The surface that this antibody Fv covered on its target, a capsular biosynthesis protein, took in an acidic helix near the N-terminus, a neighboring stretch with basic side chains, and a patch of hydrophobic and polar residues where helices meet a strand.

Target sequence: MSFEDEIHDEILSTVAVDFDGVIHKNSKGFHDGTIYDEPVDGAVDAIKFLSKSYRVVIFTCKANPSRPLINGKTGHELIVEWLTKYGIINFVSSITHEKPGAFLYIDDKAIRFTDWNDMINYIDTNSVESLDISKF

Starting Fv: VH: QVQLKESGPGLVAPSQSLSITCTVSGFSLTDYIVNWVRQPPGKGLEWLGMIYFRGITAYNSALKSRLSISKDNSKSQVFLKMNSLHTDDTARYYCARQYGNAMDYWGQGTTLTVSS VL: DIQMTQSPASLSASVGETVTITCRASGNIYGNLAWYQQKQGKSPQLLVYYALVLADGVPSRFSGSGSGTQYSLKINSLQPEDFGSYYCQHNLGFKRTFGGGTKLEIK

Predicted complex (target, then binder):
């Protein structure tokens, strides 16, 4: 089996999951930069379930080491502490701030790609400017 | 009480094959990943490979052509097989449970000596 | 494959001293690093995971730090039971690579 087959197996075994809005409620948005909220409803059970069949990789910009420290802690440190608090850490295979190769991406700000005509129509119809102007 | 115990042949001749069994208790192999690690006498740790809960495997690149990891979930056993043994394969062989992405419980290990 | 360079290979220290062991990864591992302790004749034991989280039962005199390619394990106020070998390991993807190890000996 070649190393290309190994990379392919890793990718097909990986589900990349965003943190804010997917695992962490983040109900106030950025707020003060802390991880202040509880898990999204069902997230703990879902991550546990996924971890039985996939590498669950948390992919989030909050893990970027260039991010300012909050209370003397890095974003990575804050995420690990939060995941430990809610009993999720055991089901996480890695944490990264760069996009991993994955079978699927679970992200509250993603669009499932179909074709470019559909994507452009979706964005054009649902833009903030389009929505505000066309309604008034 | 999480436990892992390795059992193997102890002594094997060069060019033969190794088979080591890791028997686990206190957790299910459907829920956890198991890793194999070896340590030659007086040397450091060398990761050999792992088996995912669905049976997907990954191996140390230098040893991949000679290694096979499999499991039997119903018997709570993980198997390590290695072909074409050399004297350099003399080592203590461990199985370990993965916690998150690190190995939190290790077996006591079993010694393999490759000698004629 | 990402290689791990661990230093020093050996270290002599007295009880009560503070020591630091380092690991350098050949590529960014994003904090996906573990530290293990192995006492003479025993199996390895997990000390730290995700670069900075102490495993259950590990004394607070141990601490992990680092990011990117540079990581450290610090042991404050060494105790007699801390002497032994220490290994870092990256665990970013499927594959794992151990550092070469650090043997911590009593001075």

All the structures and binding effects described here were predicted by computer, and none was measured at the bench. Numbering is sequential along each chain and follows no antibody scheme. Each step made one mutation in the template, meaning the best design up to that point.

Step 1 was light-chain Y50F, and the predicted effect was positive. In CDR-L2, the tyrosine had rested against target Val80, Ile89, Val92, Ser94 and Ile95 and hydrogen bonded to the backbone of Val92 and Ser94. Phenylalanine gave up those bonds but kept the packing, along with a main-chain hydrogen bond to target His76. Heavy-chain Tyr52 also gained contact with target Ser13. In such a hydrophobic site, the hydroxyl's bonds may not have repaid the cost of taking it out of water. Y50F went into the template.

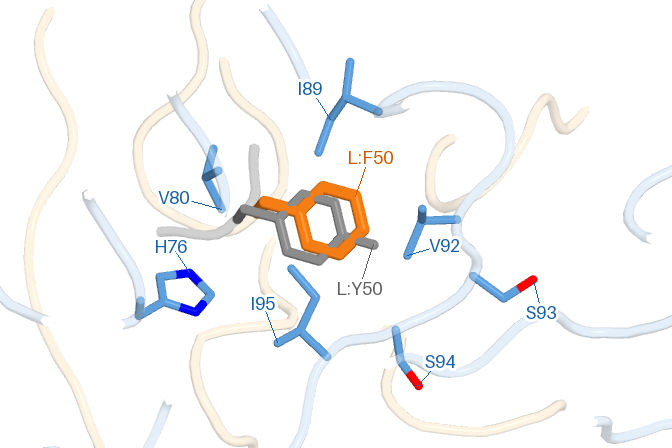
Light-chain Y50F, with the old side chain in gray, the new one in orange, and target residues including Val80, Ile89, Val92 and Ile95 in blue. The close-ups each come from a single predicted structure, whose polar contacts are dashed; the text counts only contacts that most of the models share.

Step 2, light-chain F94D, was computed to be unfavorable. The CDR-L3 phenylalanine had lain across target Asp9, Glu10, Ser13 and Arg55, with its backbone hydrogen bonded to Glu10. Aspartate contacted only Glu10, bringing negative charges together. Lost packing and repulsion probably both contributed, and Phe94 stayed.

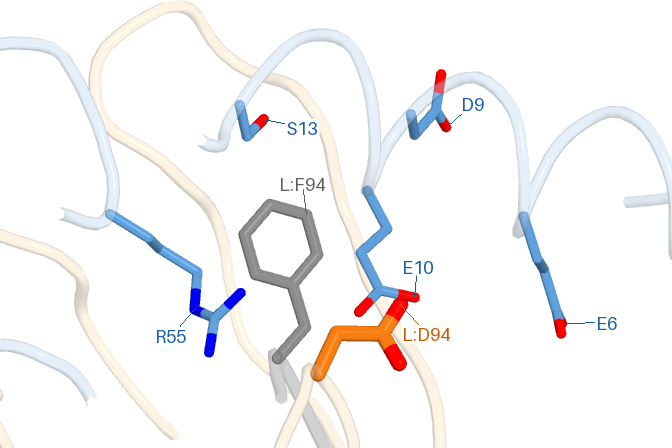
Light-chain F94D beside target Glu6, Asp9, Glu10, Ser13 and Arg55.

Step 3 introduced light-chain Y30D, which was expected to give a stronger binder. The CDR-L1 tyrosine had leaned on target Thr96, His97 and Glu98 and hydrogen bonded to Glu98. Aspartate let go of Glu98 but formed hydrogen bonds to Thr96 and to both the side chain and backbone of His97, while its own backbone bonded to target His76. Light-chain Leu92 added a backbone bond to target Ser94. A short hydrogen-bond acceptor seemed to fit this polar spot better than a large ring. The template now carried Y30D/Y50F.

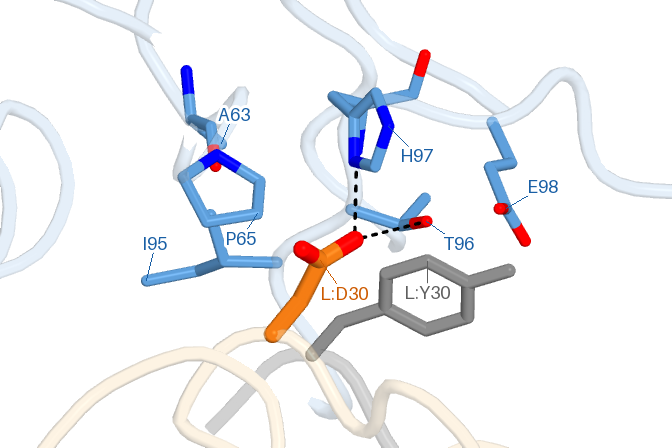
Light-chain Y30D with target residues including Thr96, His97 and Glu98.

In step 4, light-chain N32G had a strongly negative predicted effect. This CDR-L1 asparagine had sat against target Ser94 and hydrogen bonded to the backbone of Ile95, whereas glycine made no lasting contact. Light-chain Asp30 also lost its bond to the target His97 backbone, and light-chain Leu92 lost its bonds to target Arg55 and Ser94. That suggested Asn32 helped position the surrounding loops, and it was retained.

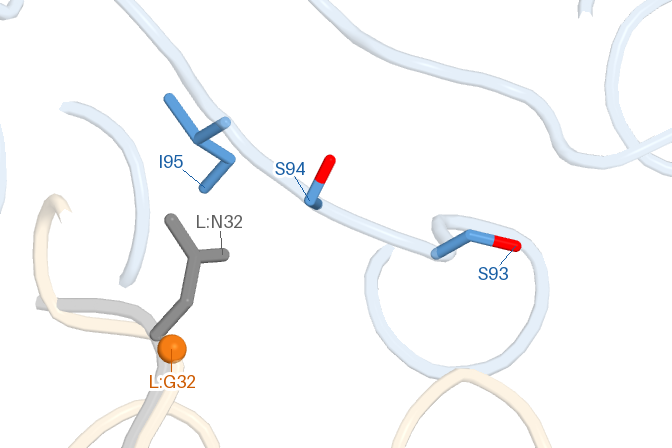
Light-chain N32G next to target Ser93, Ser94 and Ile95.

Step 5, light-chain Y49S, left predicted binding about the same. The framework tyrosine had touched target Ile89 and hydrogen bonded to Asn90, and serine held on to neither. Elsewhere, heavy-chain Lys64 picked up a bond to the backbone of target Ser2. The tyrosine's contacts apparently counted for little on balance, and the template did not change.

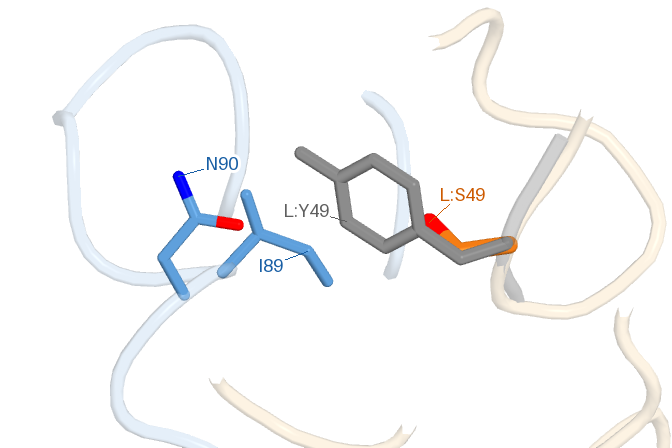
Light-chain Y49S near target Ile89 and Asn90.

Step 6 tried light-chain Y49F, and the computed effect was roughly neutral. The ring still met target Ile89 but could no longer hydrogen bond to Asn90. Together with the serine result, this implied that the bond was dispensable. The template kept Tyr49.

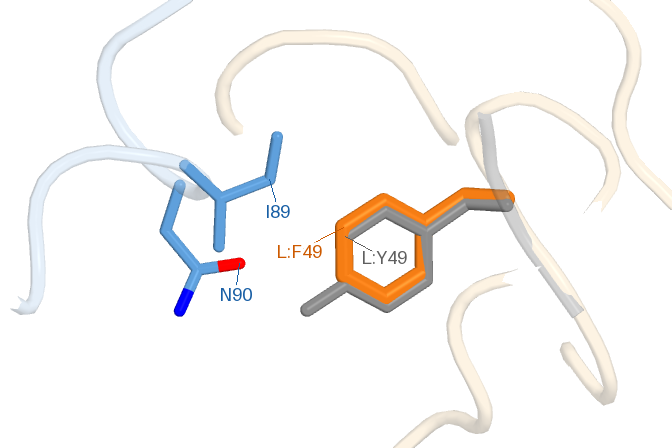
Light-chain Y49F near target Ile89 and Asn90.

Light-chain G93R, in step 7, made no appreciable difference to predicted binding. The CDR-L3 glycine had only grazed target Glu10 and Arg55, while arginine formed a salt bridge with Glu10. Desolvating and immobilizing a long charged side chain can cost as much as such a bridge returns, which may have happened here. The mutation was not kept.

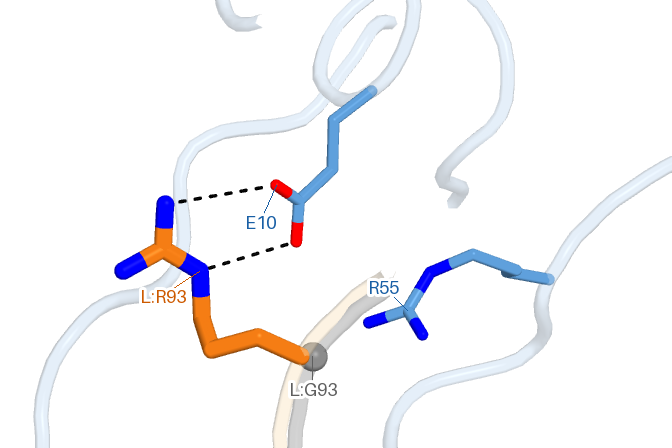
Light-chain G93R with target Glu10 and Arg55.

With light-chain F50M in step 8, the design was expected to be a weaker binder. Methionine reached target Val80, Ile89, Val92, Ser94 and Ile95 as phenylalanine had, and kept the backbone bond to His76, but no longer packed against that histidine. So small a change in contacts explained little. A flexible chain may simply have filled the site less snugly than a rigid ring. Phe50 remained.

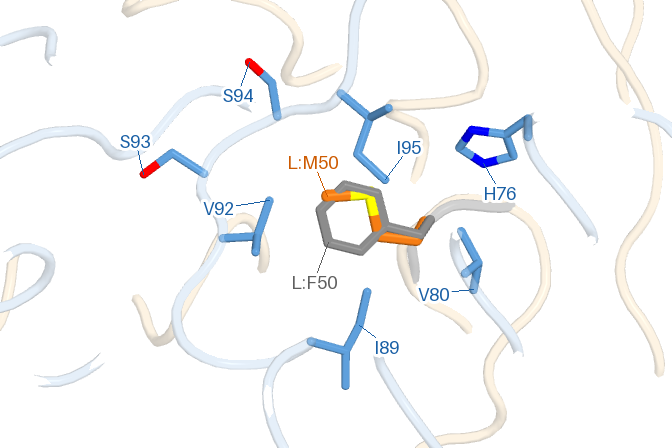
Light-chain F50M among target residues including His76, Val80, Ile89 and Ile95.

Step 9 was light-chain F50P, computed to be highly unfavorable. Where phenylalanine had covered the hydrophobic patch, proline just brushed target Val80, and the backbone bond to His76 disappeared. Proline lacks an amide hydrogen and may also have bent the loop. Heavy-chain contacts shifted too, including a salt bridge gained between Asp31 and target Lys52, without making up the loss. The mutation was discarded.

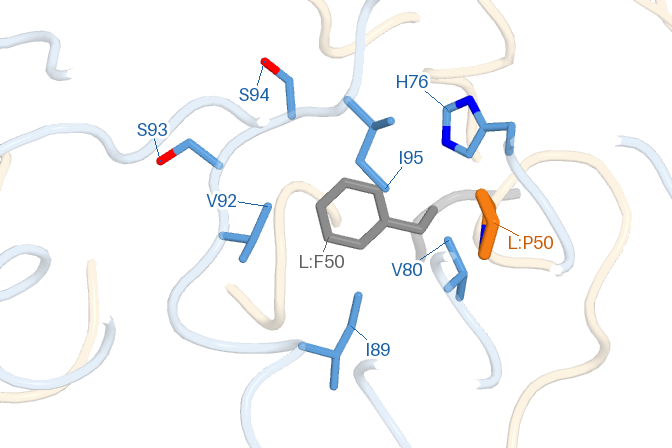
Light-chain F50P with target residues including His76, Val80 and Val92.

For step 10, light-chain F50E, the predicted effect was strongly negative. The complex could not be modelled reliably, so there were no new contacts to compare. A likely reason was the cost of burying a carboxylate where the ring had met target Val80, Ile89, Val92 and Ile95. The template stood.

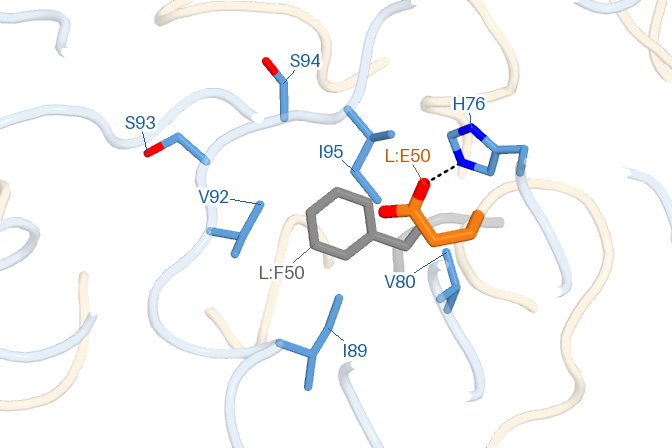
Light-chain F50E and target residues including Val80, Ile89, Val92 and Ile95.

Step 11 made heavy-chain F53Y, which was expected to bind about as well as the template. Either ring in this CDR-H2 position lay against target Lys52, Ser53 and Tyr54, and tyrosine added a hydrogen bond to the backbone of target Ser51. That bond perhaps only replaced one to water. Phe53 was kept.

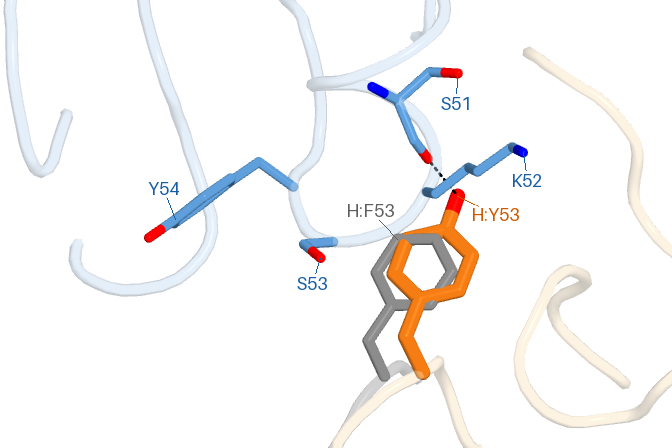
Heavy-chain F53Y alongside target Ser51, Lys52, Ser53 and Tyr54.

Step 12, light-chain G31P, was expected to produce a much weaker binder. The CDR-L1 glycine had made only glancing contact with target His76, whereas proline pressed against His76, Val80 and Ile95. Its light-chain neighbor Asp30 gained contacts with His76 but lost its bond to target Thr96, and heavy-chain Tyr52 lost its packing against target Ser13 and its bond to the Arg55 backbone. Proline's bulk or restricted backbone may have pushed the Fv out of its preferred fit. Gly31 stayed.

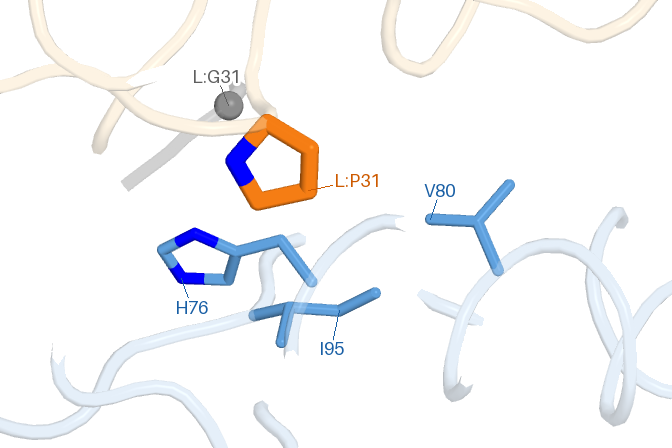
Light-chain G31P facing target His76, Val80 and Ile95.

In step 13, light-chain F50G was computed to be very unfavorable. No dependable binding arrangement emerged, leaving the explanation to inference: removing the side chain presumably left the target's hydrophobic patch unfilled and loosened CDR-L2. The template was unchanged.

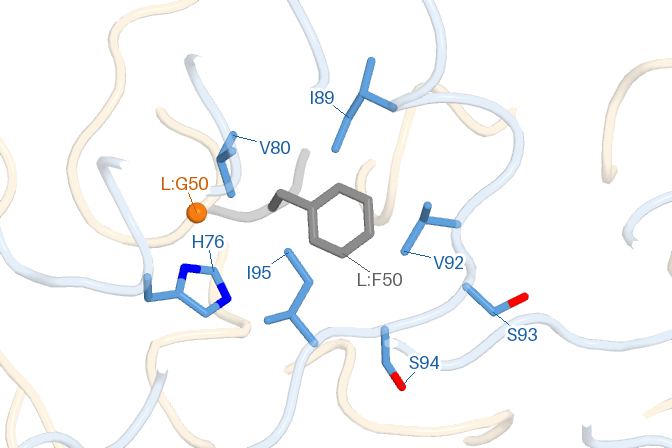
Light-chain F50G with target residues including Val80, Ile89 and Ile95.

Step 14 was heavy-chain Y99F, and predicted binding was essentially unaltered. Both side chains at this CDR-H3 position rested on target Asn90 and Phe91, so the hydroxyl appeared to add little. The mutation was not carried forward.

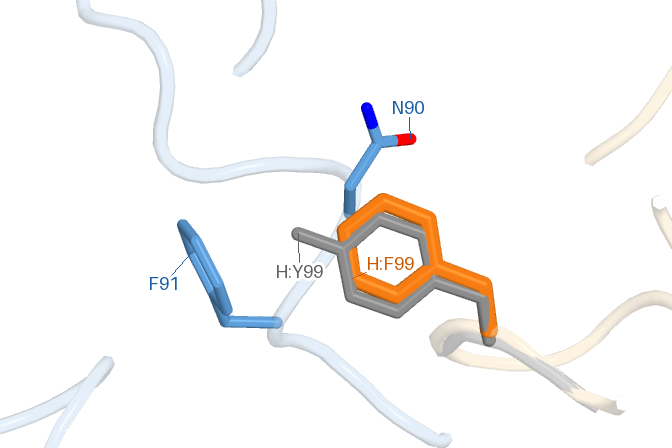
Heavy-chain Y99F beside target Asn90 and Phe91.

The best design overall carried light-chain Y30D/Y50F and was expected to be a much stronger binder than the starting Fv, with a confidently modelled interface.

Final Fv: VH: QVQLKESGPGLVAPSQSLSITCTVSGFSLTDYIVNWVRQPPGKGLEWLGMIYFRGITAYNSALKSRLSISKDNSKSQVFLKMNSLHTDDTARYYCARQYGNAMDYWGQGTTLTVSS VL: DIQMTQSPASLSASVGETVTITCRASGNIDGNLAWYQQKQGKSPQLLVYFALVLADGVPSRFSGSGSGTQYSLKINSLQPEDFGSYYCQHNLGFKRTFGGGTKLEIK

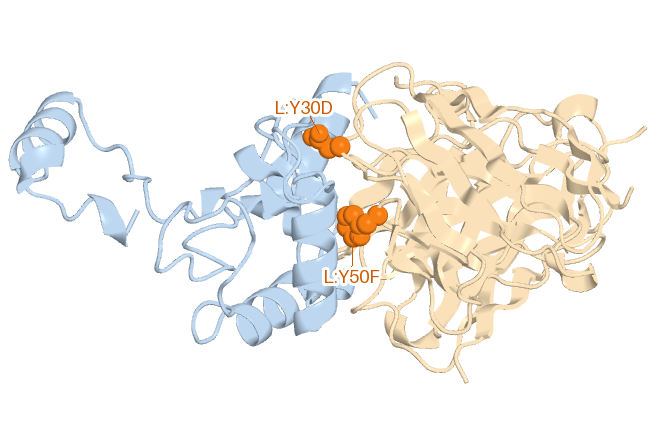
The whole final complex, with the target in pale blue, the Fv in pale orange and the light-chain Y30D/Y50F side chains as orange spheres.

For this target, the predictions favored a nonpolar aromatic ring at light-chain position 50, set against target Val80, Ile89, Val92 and Ile95. Phenylalanine did better than tyrosine or methionine, and far better than proline, glutamate or glycine. In CDR-L1 they favored aspartate at 30 for hydrogen bonds to target Thr96 and His97, glycine over proline at 31, and asparagine at 32 to reach the target Ile95 backbone. At light-chain position 94 they preferred a ring spanning the acidic helix and target Arg55 to a negative charge beside Glu10.

Light-chain positions 49 and 93 and heavy-chain positions 53 and 99 tolerated the substitutions tried, and an extra hydrogen bond or salt bridge there brought no predicted gain. The changes to avoid, by these predictions, were emptying the hydrophobic site, placing a carboxylate in it or against the acidic helix, removing the light-chain Asn32 side chain, and putting proline at light-chain 31 or 50, even where it added contacts.